The target is the bacterial CRISPR type III-B/RAMP module-associated protein Cmr5.

Target sequence: MAATAEKRLFRDQQRALYAYTVVGQVPKDAQKDYKIAVNDFGANILRSGLCAAIAAVQRLGKQGTLLLEHVAGAEVIGLEDVTAENLAQRVRELDADAYMIATRDMLQVAMWLKRAVQATFE

Starting binder sequence: SIVELAREFAEENPQLYDLIEFAIEQYEEGGDVEQFISFIESIGELFKNDEEIQEFLEEVRSQ

Folding the sequences together gives this model.
Amino acid sequence: MAATAEKRLFRDQQRALYAYTVVGQVPKDAQKDYKIAVNDFGANILRSGLCAAIAAVQRLGKQGTLLLEHVAGAEVIGLEDVTAENLAQRVRELDADAYMIATRDMLQVAMWLKRAVQATFE
Amino acid sequence: SIVELAREFAEENPQLYDLIEFAIEQYEEGGDVEQFISFIESIGELFKNDEEIQEFLEEVRSQ
Repeated sequence: MAATAEKRLFRDQQRALYAYTVVGQVPKDAQKDYKIAVNDFGANILRSGLCAAIAAVQRLGKQGTLLLEHVAGAEVIGLEDVTAENLAQRVRELDADAYMIATRDMLQVAMWLKRAVQATFE
Repeated sequence: SIVELAREFAEENPQLYDLIEFAIEQYEEGGDVEQFISFIESIGELFKNDEEIQEFLEEVRSQ
């Protein structure tokens, strides 16, 4: 999230750097819950779709809060200006084409968050 | 080459492996050297307190 175009980064590269940044900020006492949430999130998108996957994270309560914040901040296509609080509603408001694009993009977010967890959590 | 330098570094630094391999993959798909260096420098910023990563960046810049 550099202030200018001084660093010419592809969108996928920005995504990878974002994931490692936010995962690196997860407090140690939250890492176990976060790892479980992130692993389940990607699988739930594939199994049940984006709306259901987000709802499942919401049902975790406190254990899902950081993940919701991180995916809301990921600037997923069609969901660039969302918060953890309005994410689920904004996903329900997407038309079919936008929903499909956002779902594919969110899978990439989930993949990079999982990679960052695997690389940095003990 | 710059790619071989990066691969060697990735193999020695497991926490950066996926990031560096991604950088290499995109470079080999037709990325230019300036773009590759920009991404590697951004990775270095994430790990700016790691001496080995900063030495790697210096080597990459000298290419």

All structures and binding changes described here come from computational prediction, and none has been measured.

Suppose p.Phe39Tyr were present in the starting binder. Would it be predicted to bind Cmr5 more poorly?

Result: Yes, far more poorly, so the starting design remains the current lead. Phe39, on binder helix 3, rests against the target's Leu9, Gln13 and Leu17. Tyrosine brings a hydroxyl to this largely nonpolar patch, but the mutant cannot be placed reliably on the target, leaving the cause uncertain.

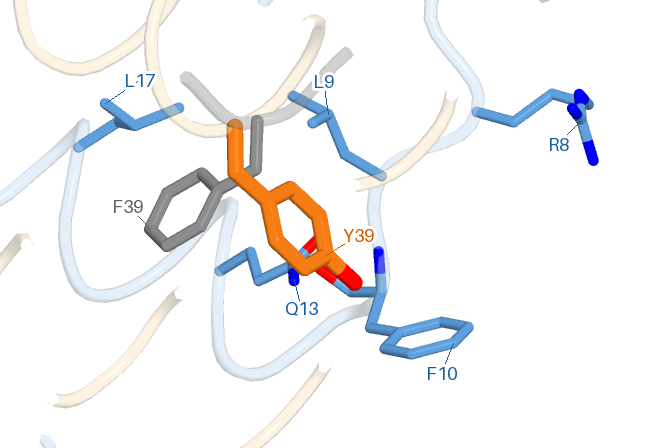
Mutation p.Phe39Tyr laid onto the earlier pose, with the old side chain gray, the new one orange, and target Arg8, Leu9, Phe10, Gln13 and Leu17 blue. These views use one predicted model apiece and draw its polar contacts as dashes; the text goes by what most predictions agree on, which may be fewer bonds.

Would p.Gln26Phe be a gain or a loss for predicted binding?

Result: A loss. Gln26, on binder helix 2, lies against target Gln13 and hydrogen-bonds to it. Phenylalanine cannot form that bond, which may be why the binder docks differently, with the new ring meeting target Gly42, Ala43 and Lys114.

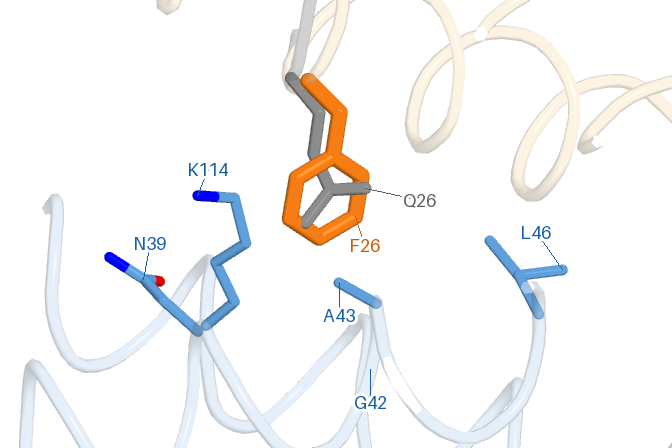
Mutation p.Gln26Phe, with the old binder laid onto the new pose, near target Gly42, Ala43 and Lys114.

Is p.Gln15Ile likely to harm binding?

Result: No, it is predicted to help, and this mutant becomes the current lead. Gln15, on binder helix 2, only grazes target Tyr20 and Ala119, while isoleucine brushes both and also Thr120. A nonpolar side chain may suit this edge of the site, though such light contacts are thin evidence.

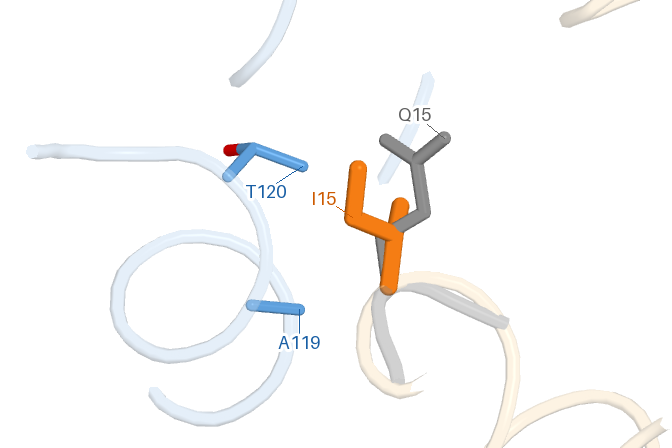
Mutation p.Gln15Ile beside target Ala119 and Thr120.

What does p.Phe39Leu do to the binder's computed affinity?

Result: It lowers it sharply. Binder Phe39 spans target Leu9, Gln13 and Leu17, whereas the leucine mutant has no dependable docking position. Leucine is also hydrophobic, so the size or flat shape of the ring probably matters.

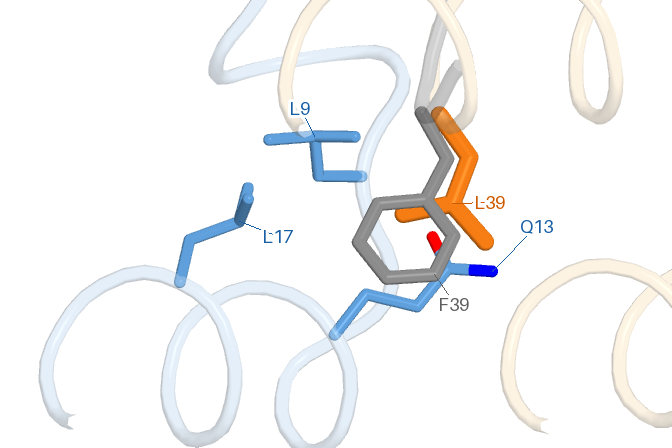
Mutation p.Phe39Leu laid onto the earlier pose, with target Leu9, Gln13 and Leu17.

Would p.Glu34Trp strengthen the binder's modelled grip on Cmr5?

Result: No, the predicted grip is much weaker. Glu34, on binder helix 3, forms a salt bridge with target Arg8, and tryptophan finds no lasting contact in its place. A large neutral ring appears to be a poor substitute for a negative charge beside this arginine.

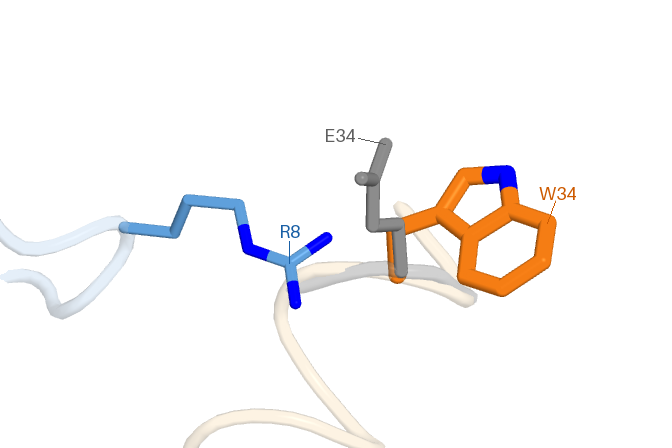
Mutation p.Glu34Trp beside target Arg8.

Is it true, as my colleague thinks, that the p.Ile15Glu mutant is predicted to bind more poorly than the current lead?

Result: Yes, by a wide margin. Binder Ile15 lightly touches target Tyr20, Ala119 and Thr120, and with glutamate no convincing complex emerges. Since both glutamine and isoleucine serve here, the likely problem is a negative charge next to these uncharged residues.

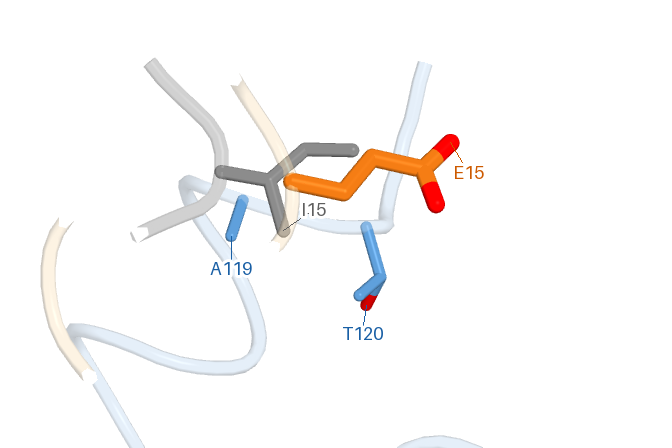
Mutation p.Ile15Glu beside target Ala119 and Thr120.

Suppose p.Gln26Tyr were present. Would the design be expected to become a poorer binder?

Result: Yes, predicted binding falls steeply. In the current lead, Gln26 sits against target Phe10 and hydrogen-bonds to target Gln13. With tyrosine, the binder's placement is uncertain. Like phenylalanine, it may be too bulky, and its hydroxyl apparently cannot stand in for the glutamine amide.

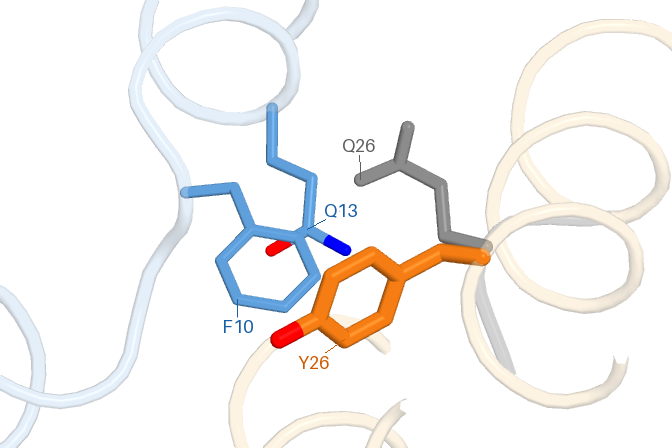
Mutation p.Gln26Tyr laid onto the earlier pose, with target Phe10 and Gln13.

Would p.Glu52Asp be a gain or a loss for modelled binding?

Result: A gain, and the current lead now carries p.Gln15Ile/p.Glu52Asp. The mutation shortens a side chain on binder helix 4 while keeping its charge. Neither residue makes a consistent contact with Cmr5, so the contacts do not explain the improvement.

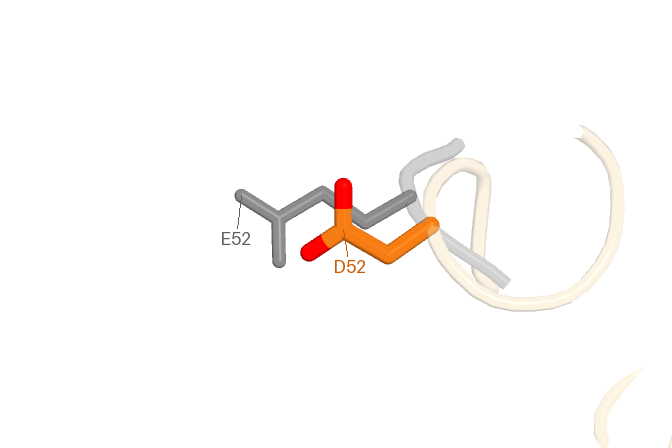
Mutation p.Glu52Asp, with no target residue close enough to be drawn.

Is p.Glu41Gln likely to harm binding?

Result: Yes, it is predicted to be very harmful. Glu41, on binder helix 3, lies along target Lys7 and forms a salt bridge with it, while glutamine keeps no stable contact. Elsewhere, binder Leu46 trades target Tyr20 for Leu17, and binder Ser42 leaves target Leu9. Glutamine is nearly the size of glutamate, which points to the lost charge as the cause.

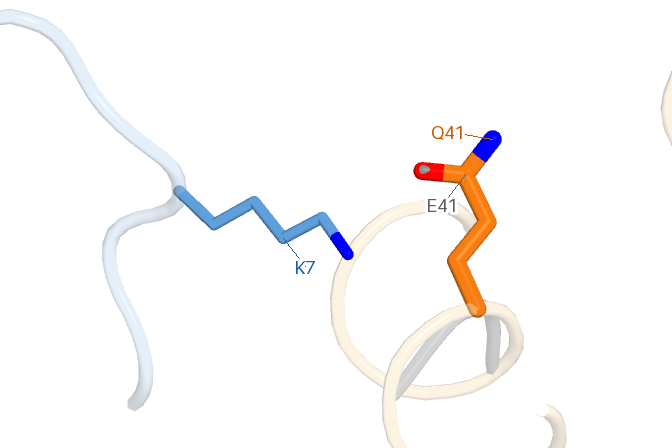
Mutation p.Glu41Gln beside target Lys7.

What does p.Gln35Ser do to predicted affinity?

Result: It lowers it greatly. Gln35, on binder helix 3, leans on target Phe10 and hydrogen-bonds to target Gln13 and the backbone of target Arg8. Serine only skims these residues. It can also form hydrogen bonds, but is probably too short to reach these partners.

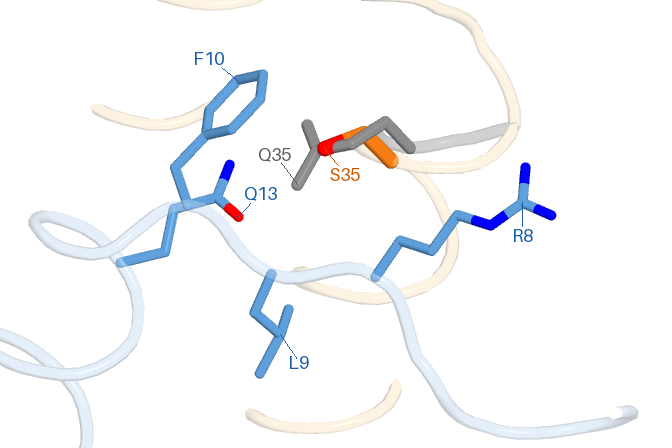
Mutation p.Gln35Ser with target Arg8, Leu9, Phe10 and Gln13.

Would p.Leu46Gln strengthen the binder's hold on the target?

Result: No, the computed hold is far weaker. Leu46, on binder helix 3, nestles against target Tyr20 and Thr21. Glutamine keeps touching Thr21 and adds a hydrogen bond to it, but loses Tyr20, while binder Ser42 loses target Leu17. The new bond seemingly cannot repay the lost nonpolar packing.

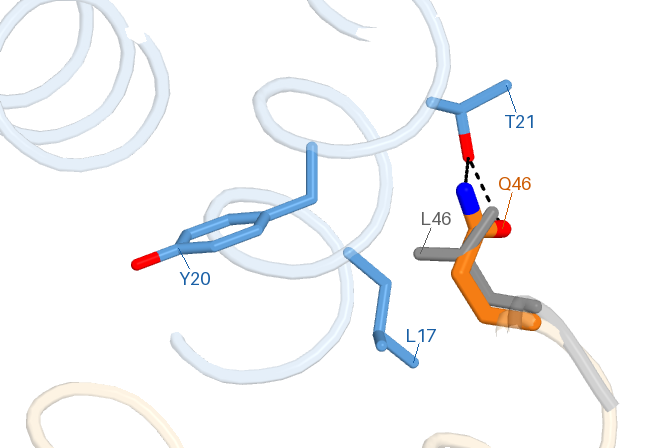
Mutation p.Leu46Gln with target Leu17, Tyr20 and Thr21.

My colleague expects p.Phe39Leu to weaken binding in the current lead, which now includes Asp52. Do the predictions agree?

Result: Yes, the predicted loss is again large. Binder Phe39 still covers target Leu9, Gln13 and Leu17, and leucine again yields no trustworthy arrangement. The change on helix 4 does not make the smaller side chain acceptable.

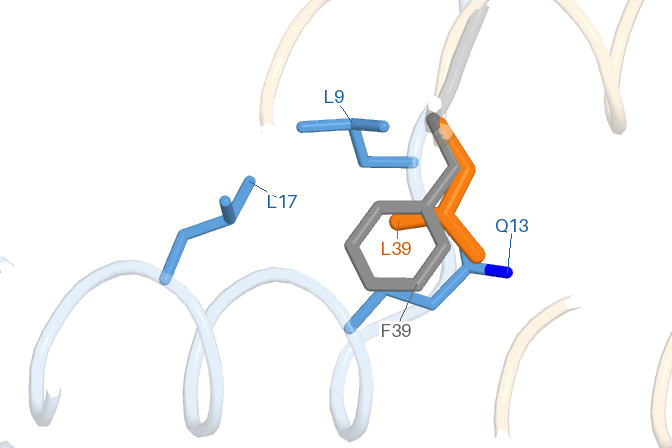
Mutation p.Phe39Leu overlaid on the earlier pose, beside target Leu9, Gln13 and Leu17.

Suppose p.Leu46Trp were present. Would modelled binding become poorer?

Result: Yes, much poorer. Binder Leu46 fits against target Tyr20 and Thr21, but the tryptophan mutant cannot be positioned with any certainty. Taken with the glutamine mutant, this suggests that the spot needs a side chain that is both nonpolar and moderate in size.

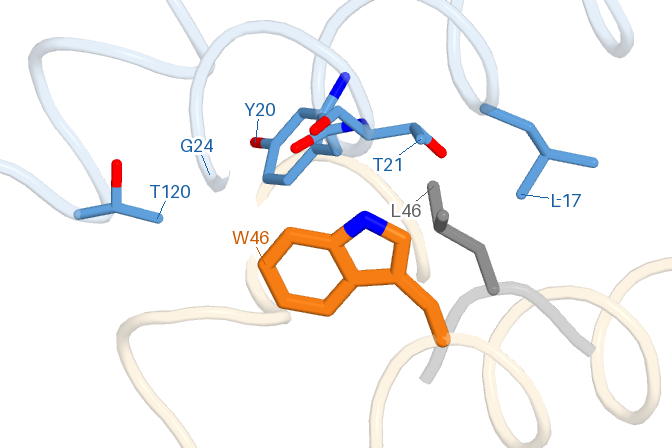
Mutation p.Leu46Trp with target Leu17, Tyr20, Thr21, Gly24 and Thr120.

Would p.Phe22Leu be a gain or a loss for computed binding?

Result: A gain, making p.Gln15Ile/p.Phe22Leu/p.Glu52Asp the current lead. On binder helix 2, leucine meets the same target residues as phenylalanine: Asp12, Gln13 and Trp112. Binder Asp18 now also reaches target Trp112, while binder Ser42 loses target Leu9. The smaller hydrophobic side chain may let helix 2 settle more snugly against the tryptophan.

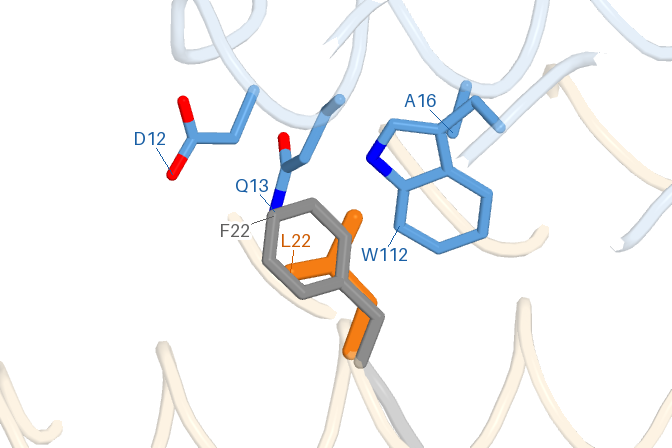
Mutation p.Phe22Leu with target Asp12, Gln13, Ala16 and Trp112.

Is p.Leu19Val likely to harm binding?

Result: Yes, predicted binding drops. Leu19, on binder helix 2, contacts target Ala16 and Tyr20, and valine keeps only Tyr20. Binder Ile43 replaces Phe39 against target Leu17, binder Phe47 meets target Thr120, and the backbone of binder Ile15 gains a hydrogen bond to target Tyr20. These adjustments apparently fail to make up for valine's shorter reach.

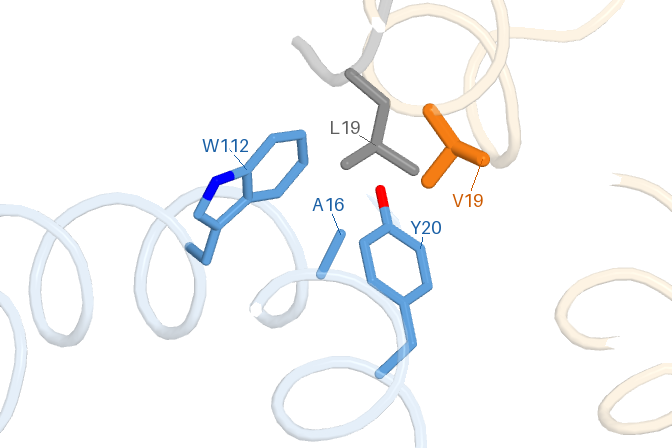
Mutation p.Leu19Val with target Ala16, Tyr20 and Trp112.

What does p.Gln26Ile do to the expected affinity?

Result: It reduces it substantially. Binder Gln26 touches target Phe10 and Gln13 and hydrogen-bonds to the latter. Isoleucine touches target Leu9 and Gln13 without that bond, and binder Phe39 loses its own contact with Leu9. Since this compact replacement falls short as the aromatic ones do, the amide's hydrogen bond probably matters beyond size alone.

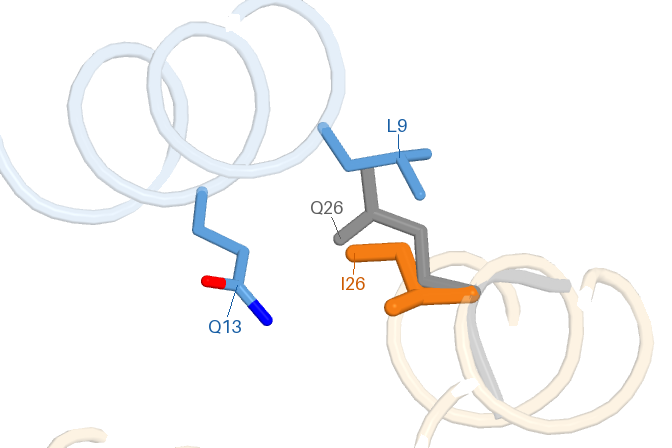
Mutation p.Gln26Ile, with the old binder laid onto the new pose, near target Leu9 and Gln13.

Would p.Leu22Arg strengthen how the binder grips Cmr5?

Result: No, it is predicted to loosen the grip severely. Binder Leu22 lies against target Asp12, Gln13 and Trp112. Arginine keeps Trp112 and forms a salt bridge with Asp12, but gives up Gln13. Binder Asp18 also loses target Trp112, and binder Phe47 loses target Tyr20. The long, charged side chain seems to cost more in packing than its salt bridge returns.

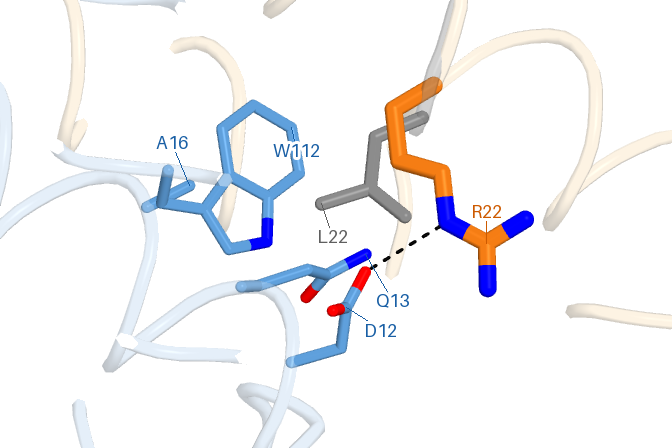
Mutation p.Leu22Arg with target Asp12, Gln13, Ala16 and Trp112.

Is it true, as my colleague thinks, that adding p.Phe39Tyr to the current lead makes its predicted binding poorer?

Result: No, predicted binding is comparable, and the current lead keeps Phe39. Tyrosine meets the same target residues: Leu9, Gln13 and Leu17. This mutation is very costly in the starting design, so tolerance of the hydroxyl appears to depend on the rest of the binder. None of the three retained mutations can be singled out as responsible.

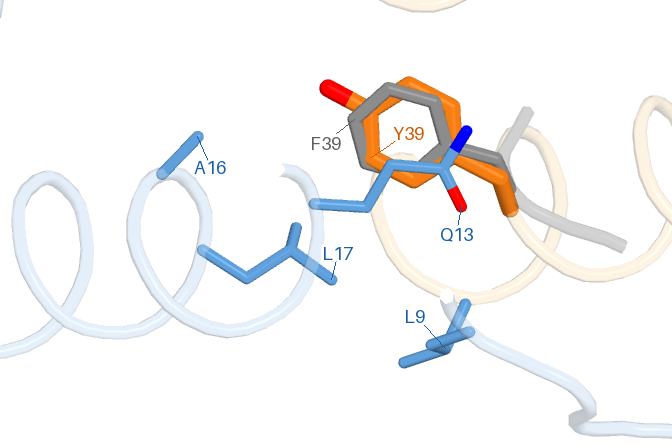
Mutation p.Phe39Tyr with target Leu9, Gln13, Ala16 and Leu17.

The best design in the series carries p.Gln15Ile/p.Phe22Leu/p.Glu52Asp. It is predicted to bind far better than the starting design, with a confidently modelled interface.

Final binder sequence: SIVELAREFAEENPILYDLIELAIEQYEEGGDVEQFISFIESIGELFKNDEDIQEFLEEVRSQ

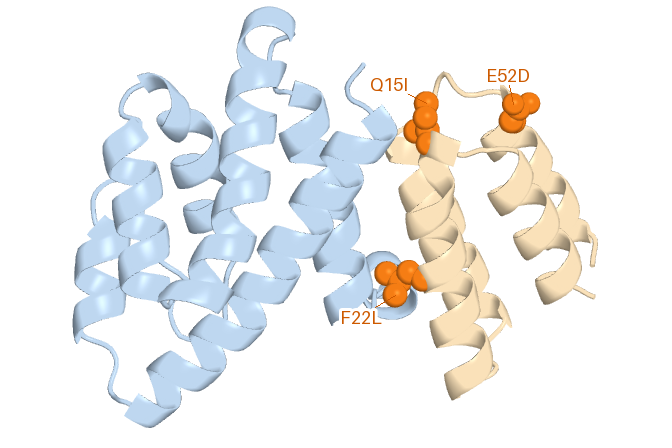
The whole final complex, with the target pale blue, the binder pale orange and the side chains that differ from the start shown as orange spheres.

What, then, does Cmr5 want from a binder? The predictions favor closely fitted hydrophobic side chains on binder helices 2 and 3: Leu19 against target Ala16 and Tyr20, Leu22 against target Asp12, Gln13 and Trp112, and Leu46 beside target Thr21. Binder position 39 calls for an aromatic ring over target Leu9, Gln13 and Leu17, with phenylalanine more dependable than tyrosine. Isoleucine is preferred at the edge, at position 15, and aspartate at position 52 for no evident reason.

They also favor specific polar partners. Binder Gln26 and Gln35 both hydrogen-bond to target Gln13. Binder Glu34 and Glu41 are worth keeping too, although their salt bridges to target Arg8 and Lys7 appear in earlier leads and are not among the final model's main contacts.

The predictions argue against shortening binder residues 19, 35 or 39, putting large rings at 26, 34 or 46, and removing the amide at 26 or the charge at 41. Glutamate at 15, arginine at 22 and glutamine at 46 are also best avoided. The last two suggest that a new salt bridge or hydrogen bond is a poor trade here when it comes with lost packing.